# Changing a minibinder against a Bacteroidota phosphohydrolase

The target is a metal-dependent HD superfamily phosphohydrolase from Bacteroidota, or possibly one domain of it.

Target sequence: MSTSLQLEFQHIVGQYSTDQNLIQSYWLEIKKQYETAGRYYHNLTHLKNILEELNEIRAEINDWEAILCSVFYHDIIYDARAQDNEEQSAQLAKERLTILQLPESKIELIFNQIIATKQHRKSTNSDINYFLDADLSILGKDWEQYKRYYQNIRKEYAIYPDDVYNHGRKKTLTHFLTFETIFNTPYFKSKYENQARHNIEKELNLLH

Starting minibinder: MTEFERLTPRQRQERALRLLAQYAAFKARMEREGKPEAASNPELIDNVVFALTSPNDERALDAIREAQRIMAAN

Folding the sequences together gives this model.
């Protein structure tokens, strides 16, 4: 898992930088952050799963390099107590990729893709919508995978007493159900929309 | 300048986290006293969650005060 992700990262940024020591150090930074104790869901497995989903619609992606960079960086800063994880992750991506000499327009797209994960609102940019849908694909997996996911999220938020956590979780899940569609792209909507709504409703019935 | 406006974003977050600690202590006390339902009060939980998820909203200090008032009544 880690070796495959490493090769993907190095291949992409190696198109722009010849500084192999710097590329290696940024990969080690990514690996270290996603291997942090307490990341039961937001770890390297999450990145691998998003990459697998995106690979299924690779032909639909206009800027493959940008979307893969967004995968690596979108949760690199993750603190269950913070309200600005997405902003801090996007800023770190901008800083690192500027040093690696990626084009400014590509960095701006990556920044916007990461910021978009905060609210998962539909974008006018097709690649952003595919990224958001891939990030949410776990919601539409079979019940056992969905259950493992929400149990892992509960563990990441262990500092919150059950009454506080369950209230917040219920609000988040109810909010997703207010969307006309949870998924915004044809592939992900067709594959995951119905199951995701079923999973969310089932979890809501279990929350008190 | 209001009290809220004098606080930095970090200070606002710290107040919300302090409320969380107060709620956790209150919950433990209510369980020991055989009154666990007092810690499940929907109005209390709404205010605690609002303060935690929206610490930079100008209403966050009012939510903190209301949560503290509810806990103090028990």
């Amino acid at each position: 898992m880690s070796t495959s992700l490493q090769l993907e990262f190095q291949h992409i940024v190696g198109q722009y930088s010849t500084d192999q020591n710097l590329i290696q150090s940024y990969w080690l930074e990514i690996k270290k952050q996603y291997e942090t104790a307490g990341r039961y869901y937001h770890n390297l497995t999450h990145l691998k799963n998003i990459l697998e989903e995106l690979n299924e619609i690779r032909a639909e992606i206009n800027d493959w390099e940008a979307i893969l960079c967004s995968v690596f960086y979108h949760d690199i800063i993750y603190d269950a107590r913070a309200q600005d994880n997405e902003e801090q992750s996007a800023q770190l991506a901008k800083e690192r990729l500027t040093i690696l000499q990626l084009p400014e327009s590509k960095i701006e797209l990556i920044f916007n893709q990461i910021i978009a994960t905060k609210q998962h609102r539909k974008s006018t940019n097709s690649d952003i919508n595919y990224f958001l849908d891939a990030d949410l694909s776990i919601l539409g997996k079979d019940w056992e995978q969905y259950k493992r996911y929400y149990q892992n999220i509960r563990k990441e938020y262990a500092i919150y007493p059950d009454d506080v956590y369950n209230h917040g979780r219920k609000k988040t899940l109810t909010h997703f159900l207010t969307f006309e569609t949870i998924f915004n792209t044809p592939y992900f909507k067709s594959k995951y929309e119905n199951q995701a709504r079923h999973n969310i409703e089932k979890e809501l019935n279990l929350l008190h | 300048m209001t009290e809220f406006e004098r606080l930095t974003p970090r200070q606002r977050q710290e107040r919300a986290l302090r409320l969380l600690a107060q709620y956790a202590a209150f919950k433990a006390r209510m369980e020991r006293e055989g009154k666990p339902e007092a810690a499940s009060n929907p109005e209390l939980i709404d205010n605690v969650v609002f303060a935690l998820t929206s610490p930079n909203d100008e209403r966050a200090l009012d939510a903190i005060r209301e949560a503290q008032r509810i806990m103090a009544a028990n």

Every structure and every effect on binding described here is computed, and none is measured in an experiment.

1. We begin with L17H+D46E+N47S+A60M, which comes out about level with the starting binder in the prediction. The longer E46 keeps the hydrogen bond that D46 makes to target H167 and adds a salt bridge to target K171. H17, however, only grazes target R81, where L17 packs, and positions 47 and 60 make no lasting contact before or after. Other contacts shift too, with binder Q13 moving its hydrogen bond from the target's R81 backbone to its D79. Gains and losses may cancel, and the starting binder remains the current lead.

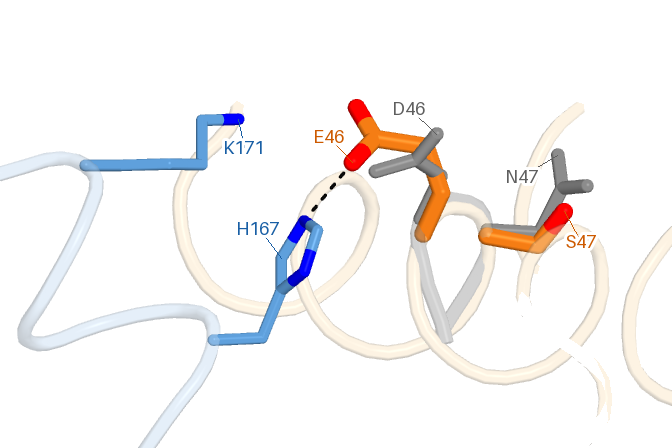
D46E and N47S are shown with target H167 and K171, with old side chains in gray, new ones in orange and target residues in blue. Each close-up shows one of several predicted models, with close polar atoms joined by dashes; some don't hold up in repeat predictions, and the text doesn't count them.

2. L20F, in the binder's first helix, gives a much poorer predicted binder. L20 rests against target Y160, whereas the phenylalanine design cannot be placed on the target with confidence. An aromatic ring can pair well with tyrosine, but this spot probably lacks room for a larger, more rigid side chain.

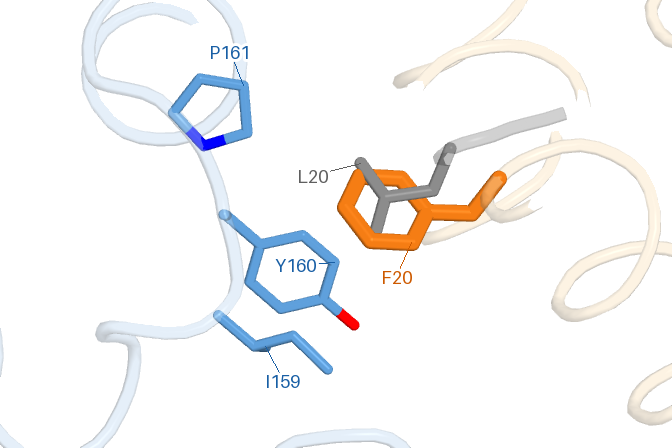
L20F is shown with target I159, Y160 and P161.

3. With A24F+K27S+S40T+I45Y, the design comes out far behind in the prediction. In the current lead, K27 forms a salt bridge with target D163, S40 hydrogen-bonds to the same aspartate, and I45 lies against target D163, V164 and H167. A24 just brushes target P161. No reliable complex emerges after the changes. Lost charge pairing and crowding by the new rings are both plausible, but we cannot single out a cause.

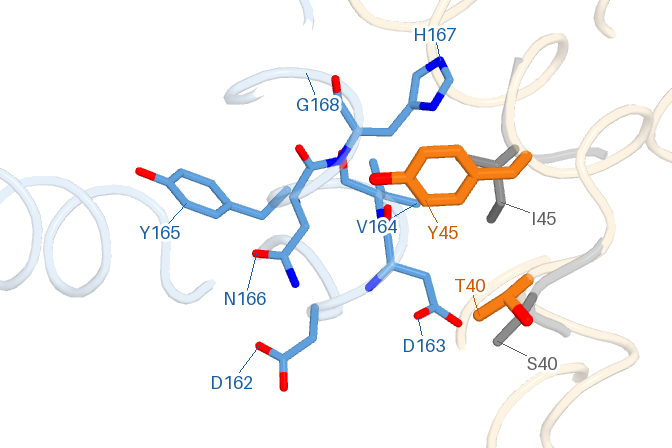
I45Y and S40T are overlaid on the earlier design's pose, beside target residues D162 through G168.

4. The single change Q13V also falls far behind in the prediction. Q13, in the binder's first helix, hydrogen-bonds to the backbone of target R81, and with valine the binder's placement becomes uncertain. Valine is short, has no polar group and branches close to the backbone, which helices tend to disfavor. Any of these could contribute.

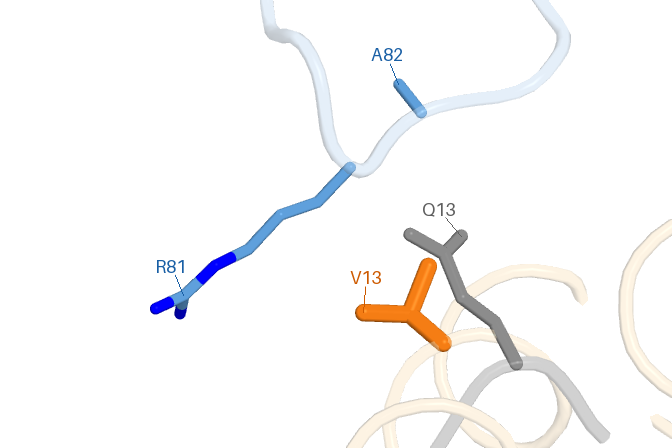
Q13V is overlaid on the earlier design's pose, with target R81 and A82.

5. Moving to the third helix, V49I makes a poorer predicted binder. V49 sits against target V164 and H167, and the isoleucine design has no dependable modelled position. Since isoleucine is only one carbon larger, the likely reading is that this fit is already snug.

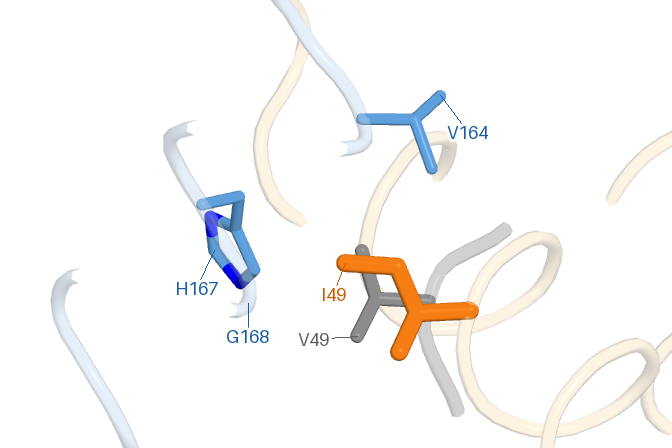
V49I is shown with target V164, H167 and G168.

6. Next is A24K, which comes out ahead in the prediction. Where alanine hardly reaches target P161 from the first helix, lysine lies along target I159 and P161 and hydrogen-bonds to the I159 backbone. Binder L20 also picks up contact with target I159. Lysine seems to suit this target loop because it offers a flexible carbon chain for packing and a tip that donates hydrogen bonds. This design becomes the current lead.

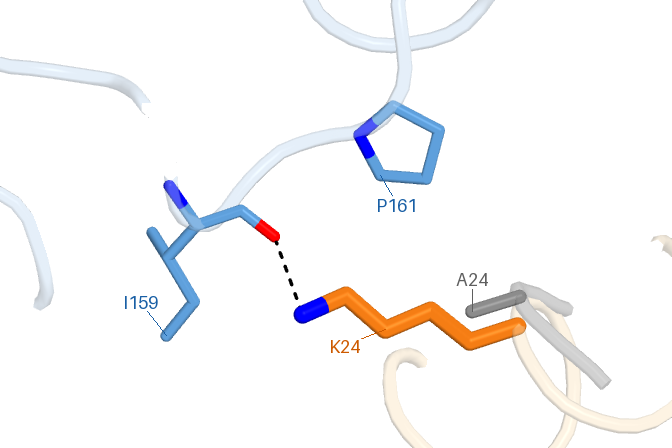
A24K is shown with target I159 and P161.

7. Adding L17H to that design yields a better predicted binder. Leucine simply packs against target R81. Histidine keeps that packing, hydrogen-bonds to the R81 backbone and also reaches target Y160, while binder Q13 gives up its own bond to that backbone. A ring that can both pack and hydrogen-bond appears to serve well here. The same change was part of design 1, which showed no gain, so its effect may depend on the changes around it. We carry H17 forward with K24.

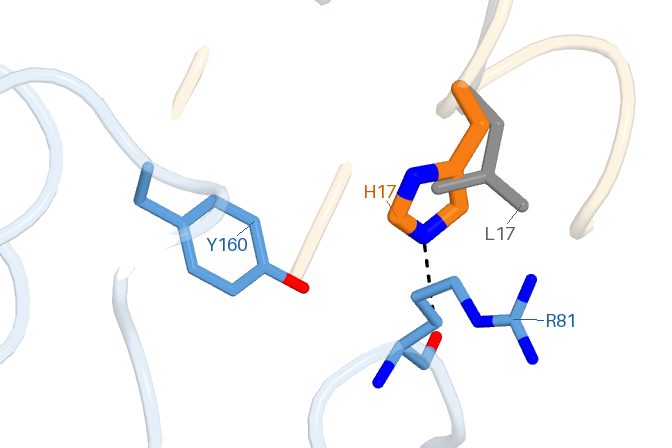
L17H is shown with target R81 and Y160.

8. Q13I+H17L+Y23N+D46T lands far behind the current lead in the prediction. Before the changes, Q13 touches target A82, H17 engages target R81 and Y160, Y23 covers target P161 and V164, and D46 hydrogen-bonds to target H167. Afterwards there is no trustworthy arrangement to inspect. Undoing L17H probably costs something, and so may losing the broad ring of Y23, but the effects are not separated.

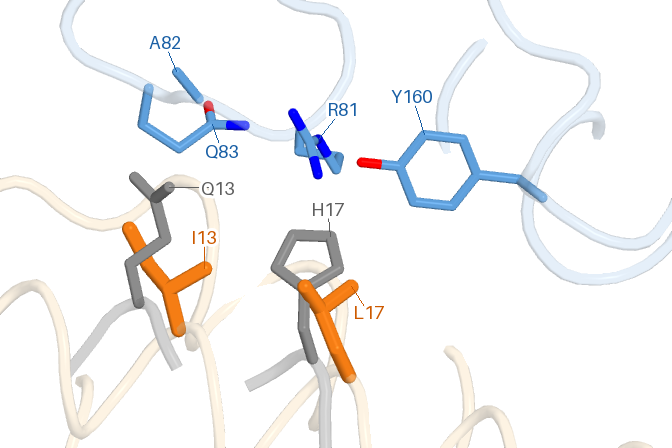
H17L and Q13I are overlaid on the earlier design's pose, with target R81, A82, Q83 and Y160.

9. The pair D46E+S54T comes out ahead in the prediction. In the third helix, the hydrogen bond from D46 to target H167 gives way to packing of E46 against that histidine. Binder position 54, in a loop, has no stable contact as either serine or threonine, and binder K27 loses its salt bridge to target D163. These contacts do not readily explain the gain, and neither change can take the credit alone. Both join the current lead.

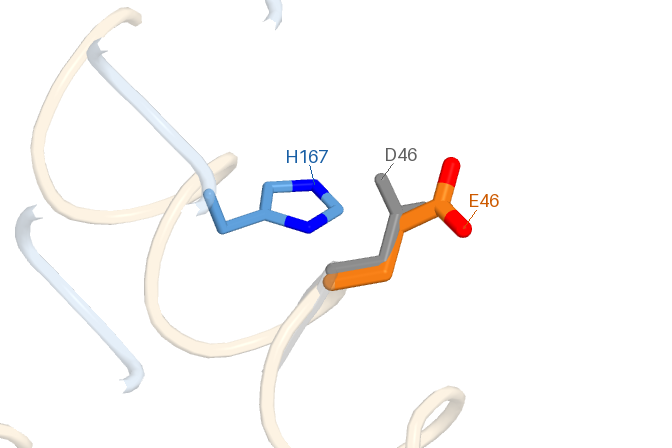
D46E is shown with target H167.

10. V48A+L52M, both in the third helix, produces a much poorer predicted binder. V48 packs against target V164, and alanine loses that contact. L52 rests on target Y160 and makes a backbone hydrogen bond to target Q83, whereas methionine only skims target Q83 and V164. Binder H17 also loses its packing against target Y160. Together the changes seem to loosen the nonpolar center of the interface, and neither is kept.

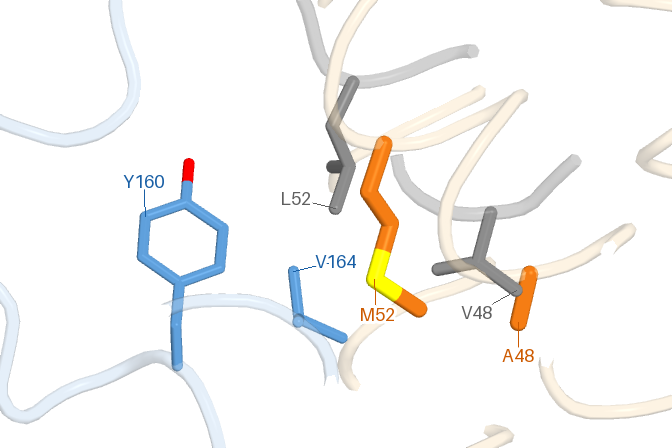
L52M and V48A are shown with target Y160 and V164.

11. L52Y on its own comes out far behind in the prediction. Leucine's contacts with target Q83 and Y160 give way to a complex too uncertain to interpret. Tyrosine may be too bulky and rigid for the space that leucine fills.

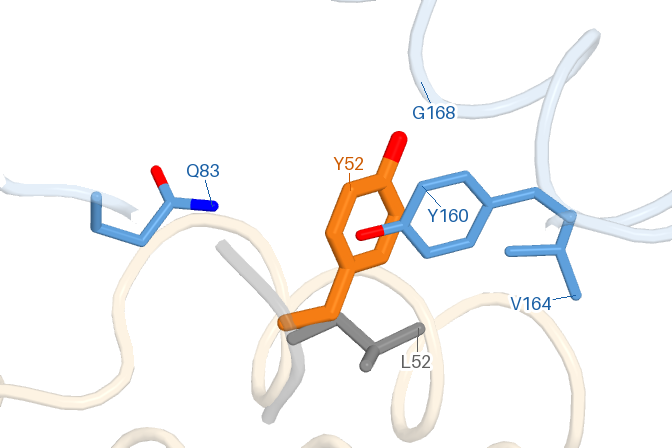
L52Y is shown with target Q83, Y160, V164 and G168.

12. At the same position, L52D is likewise a much poorer predicted binder. Leucine's packing surface for target Y160 is replaced by a short, charged side chain, and the design finds no convincing placement. Burying a carboxylate there is probably costly. Taken with the tyrosine result, this suggests that both the shape and the nonpolar character of leucine matter, and L52 stays.

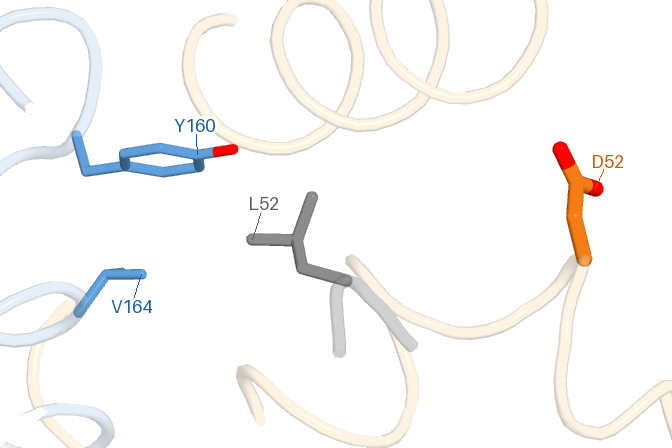
L52D is overlaid on the earlier design's pose, with target Y160 and V164.

13. Now take F4H+A21D+V48I+A60M, which is a better predicted binder than the current lead. Of the changed positions, only 48 is in steady contact, lying against target V164 as either valine or isoleucine. Elsewhere, binder P9 gains packing with target D84, Q13 gains packing with target R81, and H17 adds a hydrogen bond to target Y160, while binder P55 leaves target Q83. Fuller packing by isoleucine is a reasonable guess, although the other changes could act through the binder's fold. All four are carried forward.

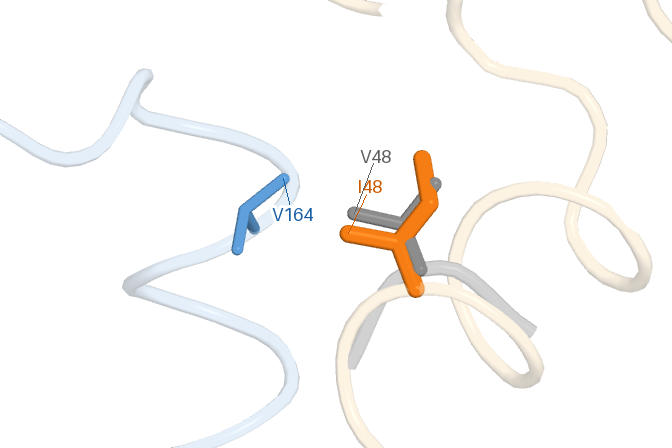
V48I is shown with target V164.

14. R10A+L20V+K27R+L52M trails far behind in the prediction. In the current lead, R10 on the first helix forms a salt bridge with target D84 and a hydrogen bond with target Q88, and alanine makes neither. V20 keeps leucine's contact with target Y160 but loses target V164, and position 27 stays marginal. This time M52 preserves leucine's contacts and adds target V164. Binder H17 loses its bond to the target R81 backbone. New hydrogen bonds from binder R12 and Y23 to target Q83 and D163, respectively, apparently do not compensate. Losses along the first helix are a plausible cause, though no change is isolated.

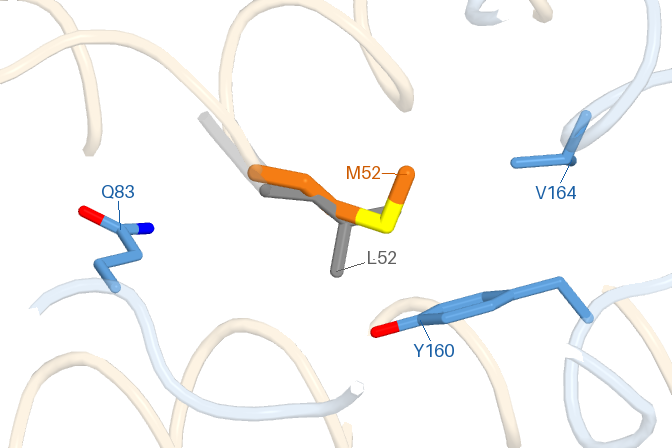
L52M is shown with target Q83, Y160 and V164.

15. R10E+H17E+A28E+I45V gives a much poorer predicted binder. E10 loses arginine's links to target D84 and Q88, and may be repelled by the aspartate. E17 forms a salt bridge with target R81 but lacks histidine's backbone bond and its contacts with target Y160. V45 keeps target D163 and H167, yet both it and binder L20 lose target V164. Position 28 makes no lasting contact either way. The new salt bridge seems unable to offset these combined losses, and the current lead stands.

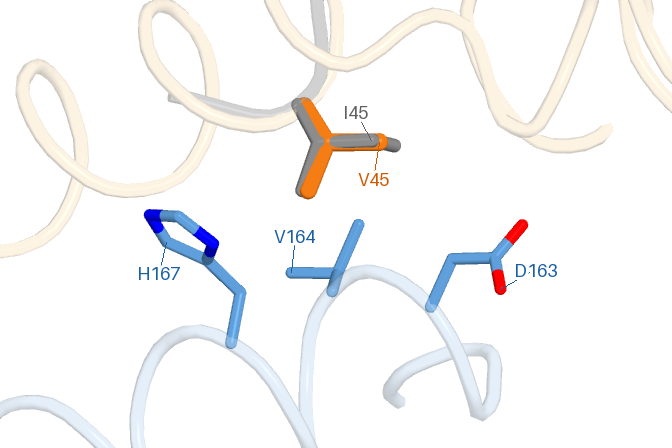
I45V is shown with target D163, V164 and H167.

The best design overall is design 13, which carries F4H+L17H+A21D+A24K+D46E+V48I+S54T+A60M. It is a far better predicted binder than the start, and its interface is modelled with confidence.

Final sequence: MTEHERLTPRQRQERAHRLLDQYKAFKARMEREGKPEAASNPELIENIVFALTTPNDERMLDAIREAQRIMAAN

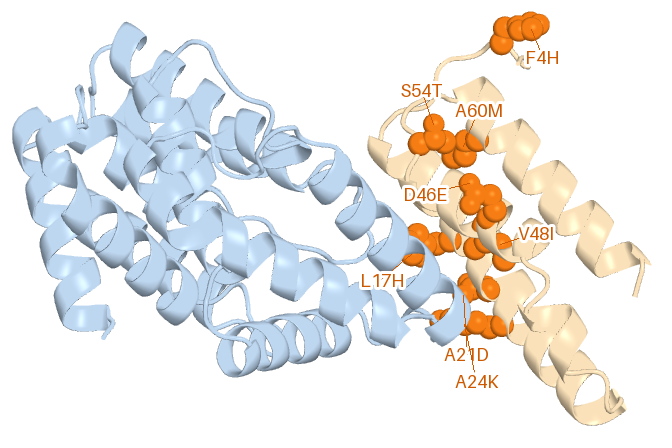
The whole final complex is shown with the target in pale blue, the binder in pale orange and the side chains that differ from the start as orange spheres.

So what does this target want from a binder? The predictions favor closely fitted, largely nonpolar side chains over the target's Y160, P161, V164 and H167. The binder supplies L20 and Y23 from its first helix, and I45, I48, V49 and L52 from its third. Size appears to matter as much as nonpolar character: leucine is favored at 20 and 52 and valine at 49, while isoleucine at 48 is supported only as part of a group.

Around that center, the predictions favor side chains that both pack and hydrogen-bond to the target's backbone. The clearest cases, each tested alone, are binder K24 at target I159 and binder H17 at target R81. The final model also pairs binder R10 with target D84 and Q88, S40 with target D163, and E46 with target H167 and K171, though their separate contributions are unknown. Glutamine is favored over valine at binder position 13, beside target R81 and A82.

The changes to avoid, by these predictions, are extra bulk at binder positions 20, 49 and 52, a negative charge at 52, and valine at 13. With less certainty, because they come from combined changes, the results also argue against shrinking the side chains that cover target V164 or removing the arginine that faces target D84.